Engineer: The target is a DUF5615 domain-containing protein from Cytophagia: MKLLLDENVDVRFKFRFENTIHEVFTVRDMEWNGIKNGKLLQLAAEKGFNAFLCVDKNLPYQQNLTTLALPVIVLNVHRNVLPSLKQLLPDLLVLLNQTLKNQVYIVG

The starting nanobody, numbered sequentially along its chain, is: QVQLQESGGGLVQAGGSLRLSCAASGRLDDSTMVGWYRQAPGKERELVATILGTTYIDYADSVRGRFTIARDNAKNTVYLQMNSLNPEDTAVYYCNARALNPRTPRVDAYWGQGTQVTVSS

Backbone model:
């Protein structure tokens, strides 16, 4: 899958995908900083992204869920730090091995 | 919807080998991740090895090169071959399976009861 990490996800998390088939980019890698979330998801879908990963538990509920342009995966961590994100990798990899619907998924 | 049963634990001398088995009641397919975790007395449960499909395998650094995880889909079983055992490998070993819930957008986890491995010096 081609994955987009929200700016608030620790950038080092993308390197945990090195031995997988997934390609991982951050919002900053794409120079999409400051684009509102609805437009961000539309643009990501247009650029061939398969999923958007974020740590903000409220972000999905601020979206119109009936018109999501992309699957949204919430990384539900107690602390937004790399060790906590790495603990979610098993569940995340299971999810990414599926064909995803344009809906919100919670990992953690 | 998956029940897991570990077997193959026991007492073994340092330097020895042991093979753990994890049999599942439901079909395990290539979309199900199966892992082995262990917990020694006074320590947190830690990941030992995981397998997803036939090609993704990961190991904890402490066991890499000594332990091998393998999946037999025909027998619906996952194995952990443990070689060159040392006393620090003494723990309860748990089988774990993770699969996407067919009804909700969540990954469910299923755990076995655990099997004791004791490595004597």
């Amino acid at each position: 899958m081609k994955l987009l990490l929200d700016e608030n996800v620790d950038v080092r998390f993308k390197f945990r995908f090195e031995n997988t088939i997934h390609e991982v980019f951050t919002v900053r890698d794409m120079e999409w900083n400051g684009i509102k979330n609805g437009k961000l998801l539309q643009l990501a879908a247009e650029k061939g992204f398969n999923a958007f990963l974020c740590v903000d538990k409220n972000l999905p509920y601020q979206q119109n869920l009936t018109t999501l342009a992309l699957p949204v995966i919430v990384l539900n961590v107690h602390r937004n730090v790399l060790p906590s994100l790495k603990q979610l990798l098993p569940d995340l990899l299971v999810l990414l091995n599926q064909t995803l619907k344009n809906q919100v998924y919670i990992v953690g | 919807q998956v029940q897991l049963q570990e077997s193959g634990g026991g007492l073994v001398q340092a330097g020895g080998s042991l093979r753990l088995s994890c049999a599942a009641s439901g079909r395990l397919d290539d979309s199900t991740m199966v892992g082995w975790y262990r917990q020694a007395p006074g320590k947190e449960r830690e990941l030992v090895a995981t397998i997803l499909g036939t090609t993704y395998i990961d190991y904890a650094d402490s066991v890499r090169g000594r332990f091998t995880i393998a999946r037999d889909n025909a027998k619906n079983t996952v194995y952990l071959q443990m070689n060159s055992l040392n006393p620090e490998d003494t723990a309860v070993y748990y089988c774990n399976a993770r699969a996407l819930n067919p009804r909700t957008p969540r990954v469910d986890a299923y755990w076995g009861q655990g099997t004791q491995v004791t490595v004597s010096s």

Analyst: All structures and outcomes here are computed predictions, so real binding may differ.

Engineer: Binder L52 touches target L93, R98 touches P90 and forms a salt bridge with D91, and V107 rests on D91 and V94. Is L52→I/R98→S/V107→L something I'd regret ordering?

Analyst: Probably; predicted binding gets far worse, with no reliable pose. Serine cannot keep the salt bridge, which may contribute, but the three effects are inseparable.

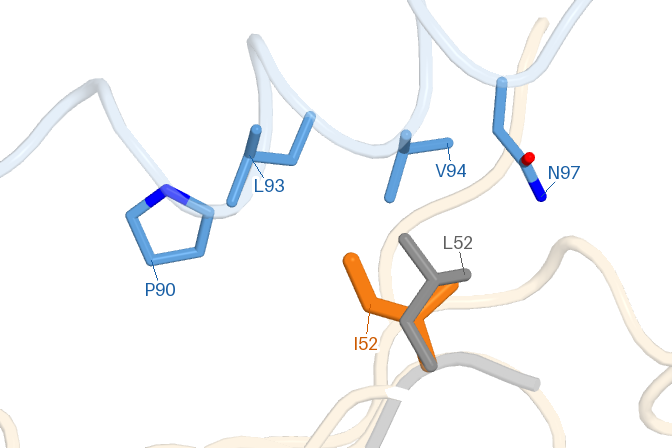
L52→I is shown near target P90, L93, V94 and N97, with the old side chain gray, the new one orange and target residues blue. Here and below, any dashes link polar atoms that lie close in one sampled model; the description keeps to bonds found in a majority of the models.

Engineer: Binder S31 only grazes target V94, N97 and Q98. What is the expected outcome of S31→L?

Analyst: Probably improved binding. Leucine packs against N97, so its longer reach may help. This becomes the parent sequence.

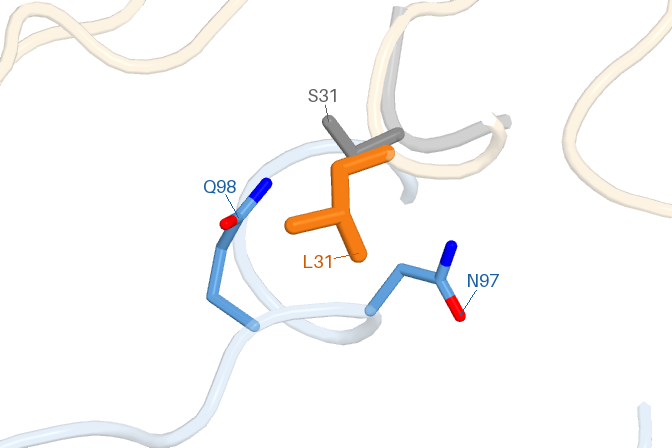
S31→L is shown beside target N97 and Q98.

Engineer: Binder Y56 contacts target T20 and L93, L100 contacts L95 and Q98, and V107 contacts D91 and V94. Is Y56→R/L100→Y/V107→D worse at binding than the parent sequence?

Analyst: Yes, it is predicted to be far worse, and its placement is uncertain. One possible cause is repulsion between the new aspartate and target D91.

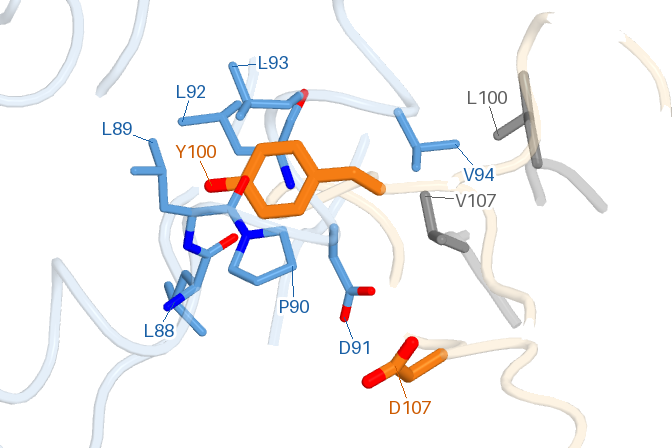
L100→Y/V107→D is laid onto the earlier pose near target P90, D91, L93 and V94.

Engineer: Does V107→Y alone, changing the binder's contact with target D91 and V94, sacrifice binding strength?

Analyst: Yes, much of the predicted strength goes, and no dependable pose emerges. Tyrosine may be too bulky for the space valine occupies.

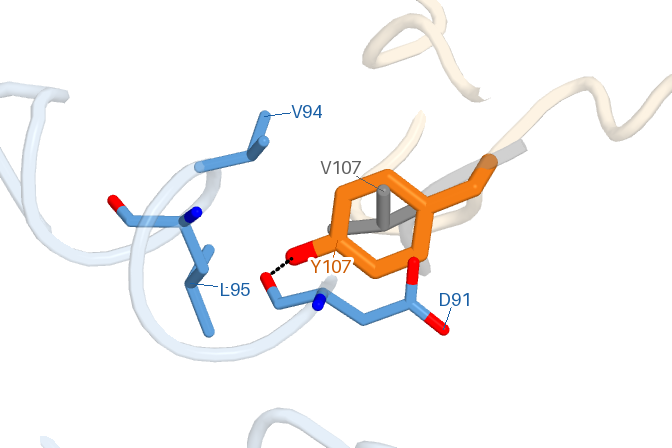
V107→Y is shown with target D91, V94 and L95.

Engineer: Binder L31 touches target N97, T32 has no steady contact, and P105 touches Y105 and shares a backbone hydrogen bond with I106. Does L31→N/T32→I/P105→G hurt or help?

Analyst: It helps predicted binding greatly and becomes the parent sequence. Binder N31 hydrogen-bonds to target N97 and the Q98 backbone, and packs against Q98. I32 makes no steady contact, and G105 only brushes target Y105. Binder M33 also gains target V94, while R106 bonds to the I106 backbone. The new hydrogen bonds plausibly matter, though no substitution earns the credit alone.

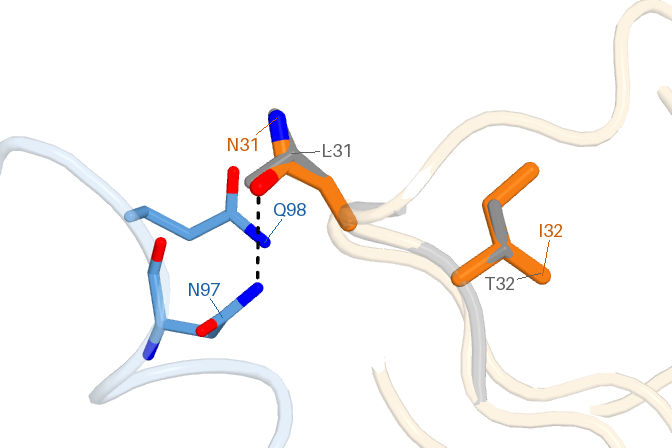
L31→N/T32→I is shown near target N97 and Q98.

Engineer: Binder V107 still sits against target D91 and V94. Would I regret ordering V107→Y in this background?

Analyst: Probably; modelled binding again gets far worse, without a trustworthy pose. The changes elsewhere apparently make no room for the ring.

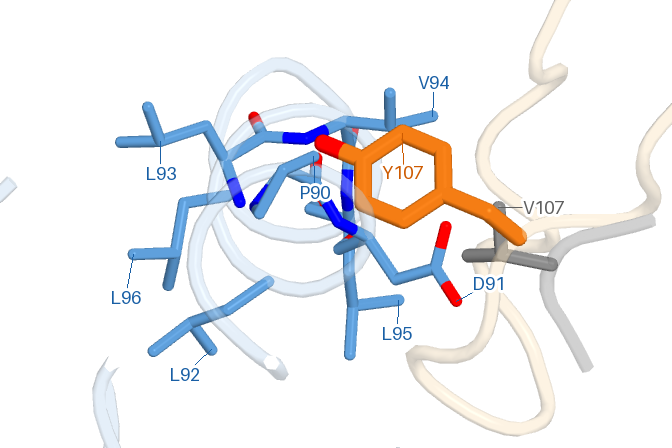
V107→Y is laid onto the earlier pose near target D91, V94 and L95.

Engineer: Binder L52 lies against target L93 and N97. What should I expect from L52→R?

Analyst: Much weaker predicted binding. Arginine keeps the N97 contact and hydrogen-bonds to the L93 backbone, and binder R98 gains packing with target D91. However, position 52 stops packing against L93, and binder D30 loses its backbone bond to N97. A polar bond seems a poor trade for that hydrophobic contact.

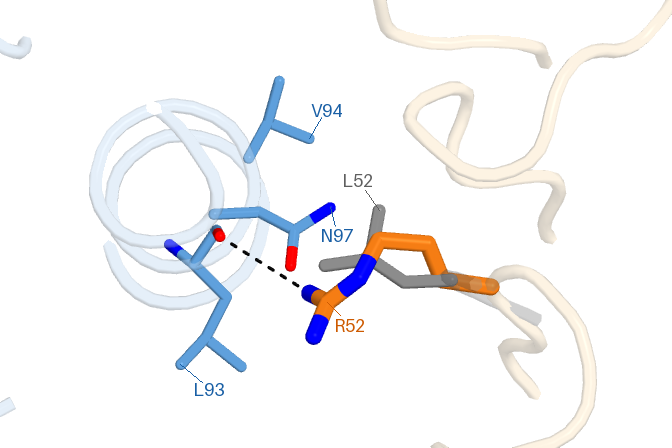
L52→R is shown with target L93, V94 and N97.

Engineer: Is V107→P, replacing the binder valine against target D91 and V94, worse than the parent sequence?

Analyst: Yes, far worse in the prediction, with no settled pose. Proline is small, so bulk is an unlikely explanation; it may distort the CDR3 backbone.

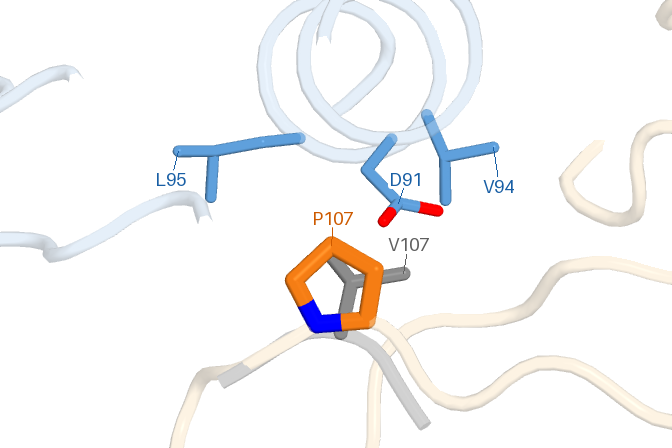
V107→P is shown beside target D91, V94 and L95.

Engineer: Binder M33 covers target P90, L93 and V94. Does M33→I sacrifice binding strength?

Analyst: Yes, predicted strength falls sharply. Isoleucine touches the same three residues, and binder R98 adds packing with target D91, so the contacts don't explain the loss.

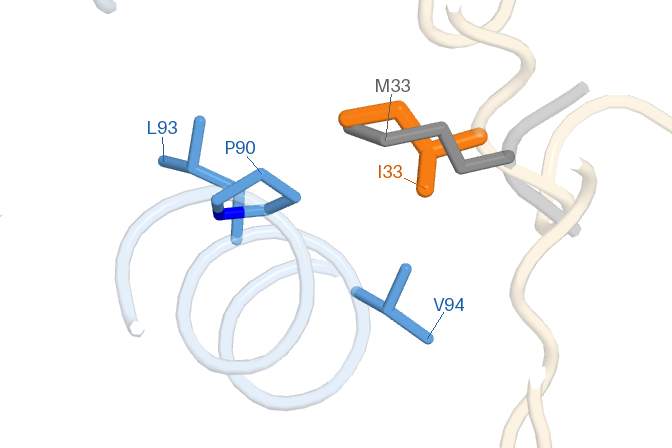
M33→I is shown with target P90, L93 and V94.

Engineer: Binder N31 bonds to target N97 and Q98, G105 grazes Y105, and V107 meets D91 and V94. Say whether N31→S/G105→L/V107→R hurts or helps.

Analyst: It hurts predicted binding badly, leaving no reliable pose. The earlier single substitutions make losing V107 the leading suspect, though the others could contribute.

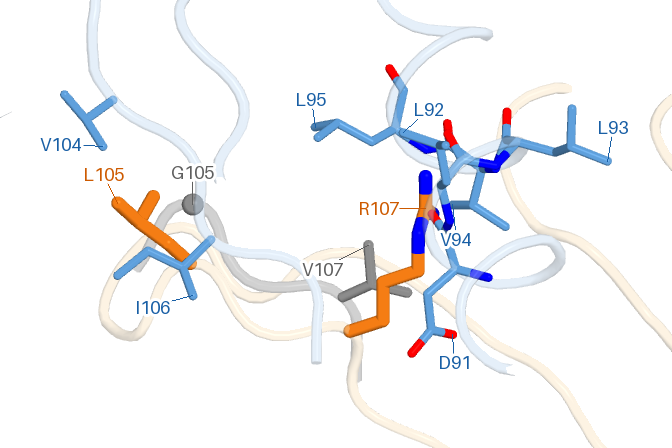
G105→L/V107→R is laid onto the earlier pose near target D91, V94, V104 and I106.

Engineer: Binder L52 touches target L93 and N97, R98 touches P90 and pairs with D91, and L100 touches L95 and Q98. Would I regret ordering L52→R/R98→N/L100→I?

Analyst: Probably; computed binding gets far worse, and the binder cannot be placed with confidence. L52→R is already unfavorable alone, and removing the charge opposite target D91 may compound it.

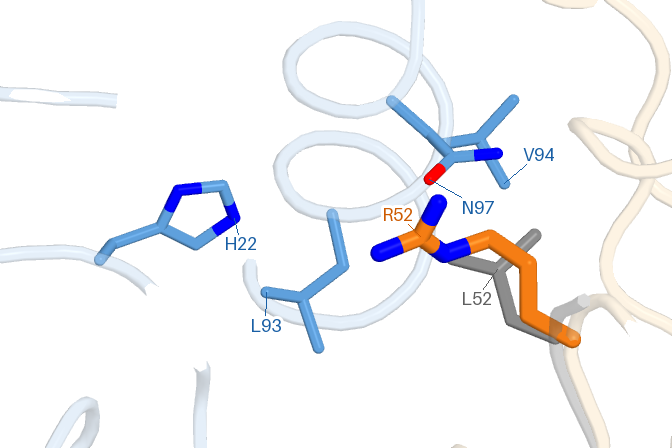
L52→R is laid onto the earlier pose near target H22, L93, V94 and N97.

Engineer: Binder L52 contacts target L93 and N97, Y56 contacts T20 and L93, and A99 scarcely reaches V94. What is the expected outcome of L52→Y/Y56→R/A99→M?

Analyst: Probably greatly diminished binding. Y52 packs against target V94 and N97, R56 touches and hydrogen-bonds to N97, and M99 only skims V94. Binder R98 and V107 gain some packing, but D30 and N31 lose their bonds to target N97, as does R106 to I106. Both CDR2 residues leave target L93, which may unsettle the wider interface.

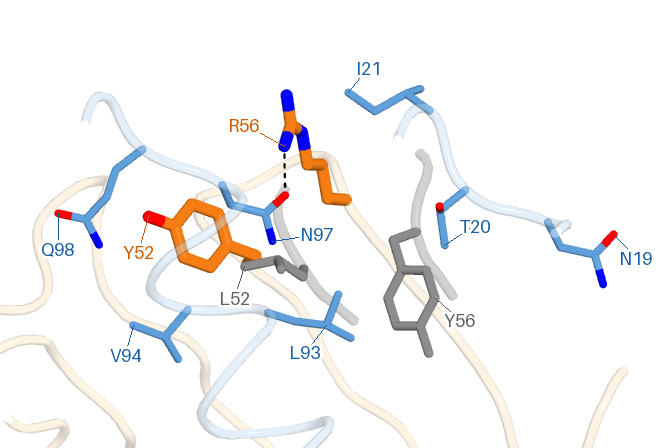
L52→Y/Y56→R is shown near target T20, L93, V94 and N97.

Engineer: Binder N31 bonds to target N97 and Q98, Y56 rests on T20 and L93, and V107 on D91 and V94. Does N31→V/Y56→R/V107→T bind worse than the parent sequence?

Analyst: Yes, it is expected to bind far worse, with no credible pose. Threonine resembles valine in shape, so polarity at 107 could be the trouble, but so could losing the asparagine amide or the tyrosine ring.

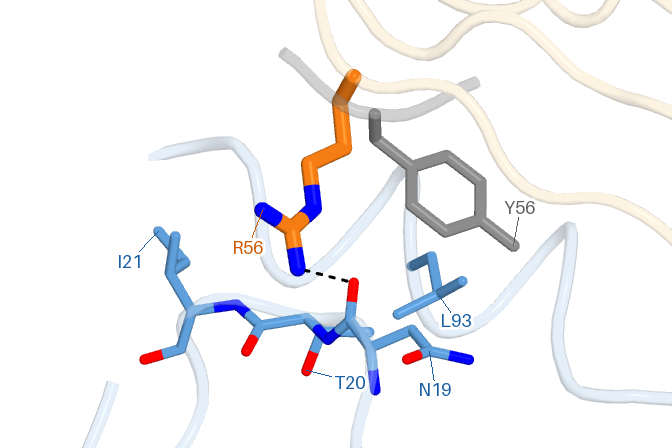
Y56→R is shown with target N19, T20, I21 and L93.

Engineer: Binder T55 has no steady contact, L100 touches target L95 and Q98, and G105 brushes Y105. Does T55→I/L100→F/G105→L sacrifice binding strength?

Analyst: No, predicted strength improves, making this the parent sequence. F100 keeps both contacts and adds target Y105, which L105 also packs against, while I55 just grazes target I21. Binder N31 and M33 lose packing with Q98 and V94, respectively. Covering the Y105 ring may outweigh those losses, though the substitutions aren't isolated.

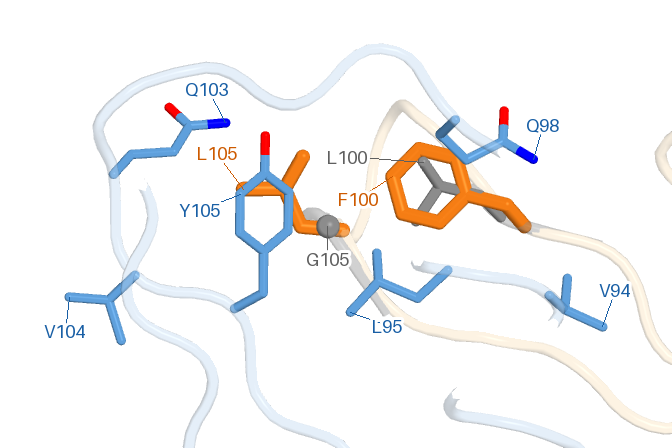
L100→F/G105→L is shown near target L95, Q98 and Y105.

Engineer: Binder R98 touches target P90 and pairs with D91, L105 touches Y105, and R106 lies against I106 and bonds to the I106 and G108 backbones. Does R98→K/L105→I/R106→L hurt or help?

Analyst: It hurts modelled binding severely. K98 keeps the salt bridge and P90 contact, and I105 still meets Y105, but L106 hardly reaches target I106. Losing arginine's hydrogen bonds there is the likeliest explanation.

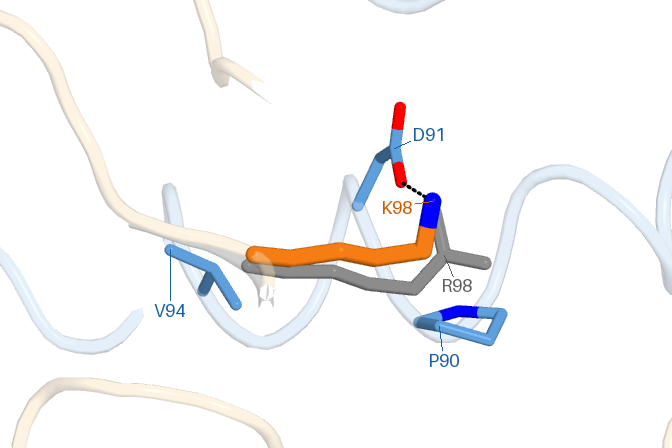
R98→K is shown with target P90, D91 and V94.

Engineer: Binder F100 touches target L95, Q98 and Y105, L105 also touches Y105, and R106 bonds to I106 and G108. Is F100→N/L105→D/R106→L an order I'd regret?

Analyst: Probably; predicted binding gets far worse. N100 touches and hydrogen-bonds to target V94 and Q98, D105 bonds to Q103 and touches Y105, and L106 merely grazes I106. Binder M33 and V107 gain packing, while D30 loses its bond to target N97. The new polar contacts apparently cannot replace the hydrophobic cover and the R106 bonds.

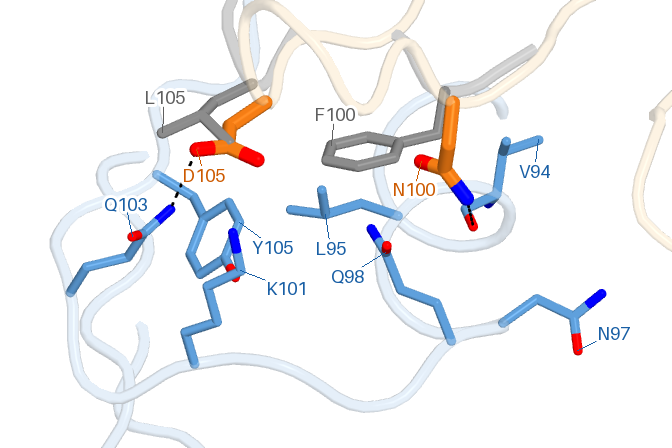
F100→N/L105→D is shown near target V94, Q98, Q103 and Y105.

Engineer: Which design is best overall?

Analyst: The one carrying S31→N/T32→I/T55→I/L100→F/P105→L, which has a confidently modelled interface and far better predicted binding than the start: QVQLQESGGGLVQAGGSLRLSCAASGRLDDNIMVGWYRQAPGKERELVATILGTIYIDYADSVRGRFTIARDNAKNTVYLQMNSLNPEDTAVYYCNARAFNPRTLRVDAYWGQGTQVTVSS

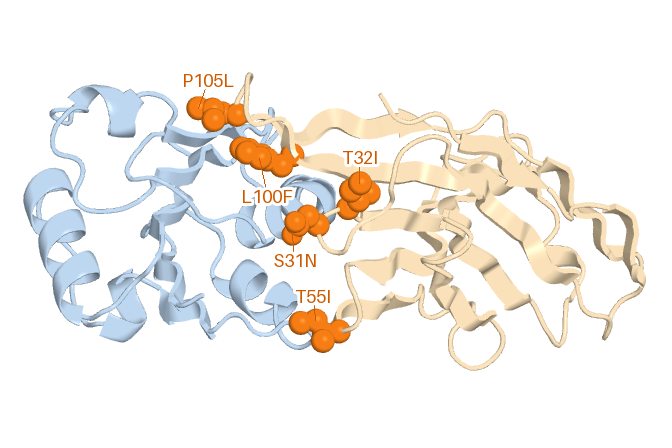
The whole final complex is shown with the target pale blue, the binder pale orange and side chains that differ from the start as orange spheres.

Engineer: What does this target want from a binder?

Analyst: The predictions favor closely fitted hydrophobic side chains along the target helix spanning P90 to N97. Single substitutions support keeping binder M33 against P90 and L93, L52 against L93, and V107 against D91 and V94.

Less directly, combined steps favor binder F100 and L105 over target Y105, and Y56 over T20 and L93. Around that packing, they favor polar partners: the binder's D30 backbone and N31 for target N97, a positive charge at 98 for D91, and R106 for the I106 and G108 backbones.

They argue against isoleucine at 33, arginine at 52 and, less certainly, arginine at 56 or leucine at 106. Above all, they discourage replacing binder V107, since every step that does so loses a reliable pose.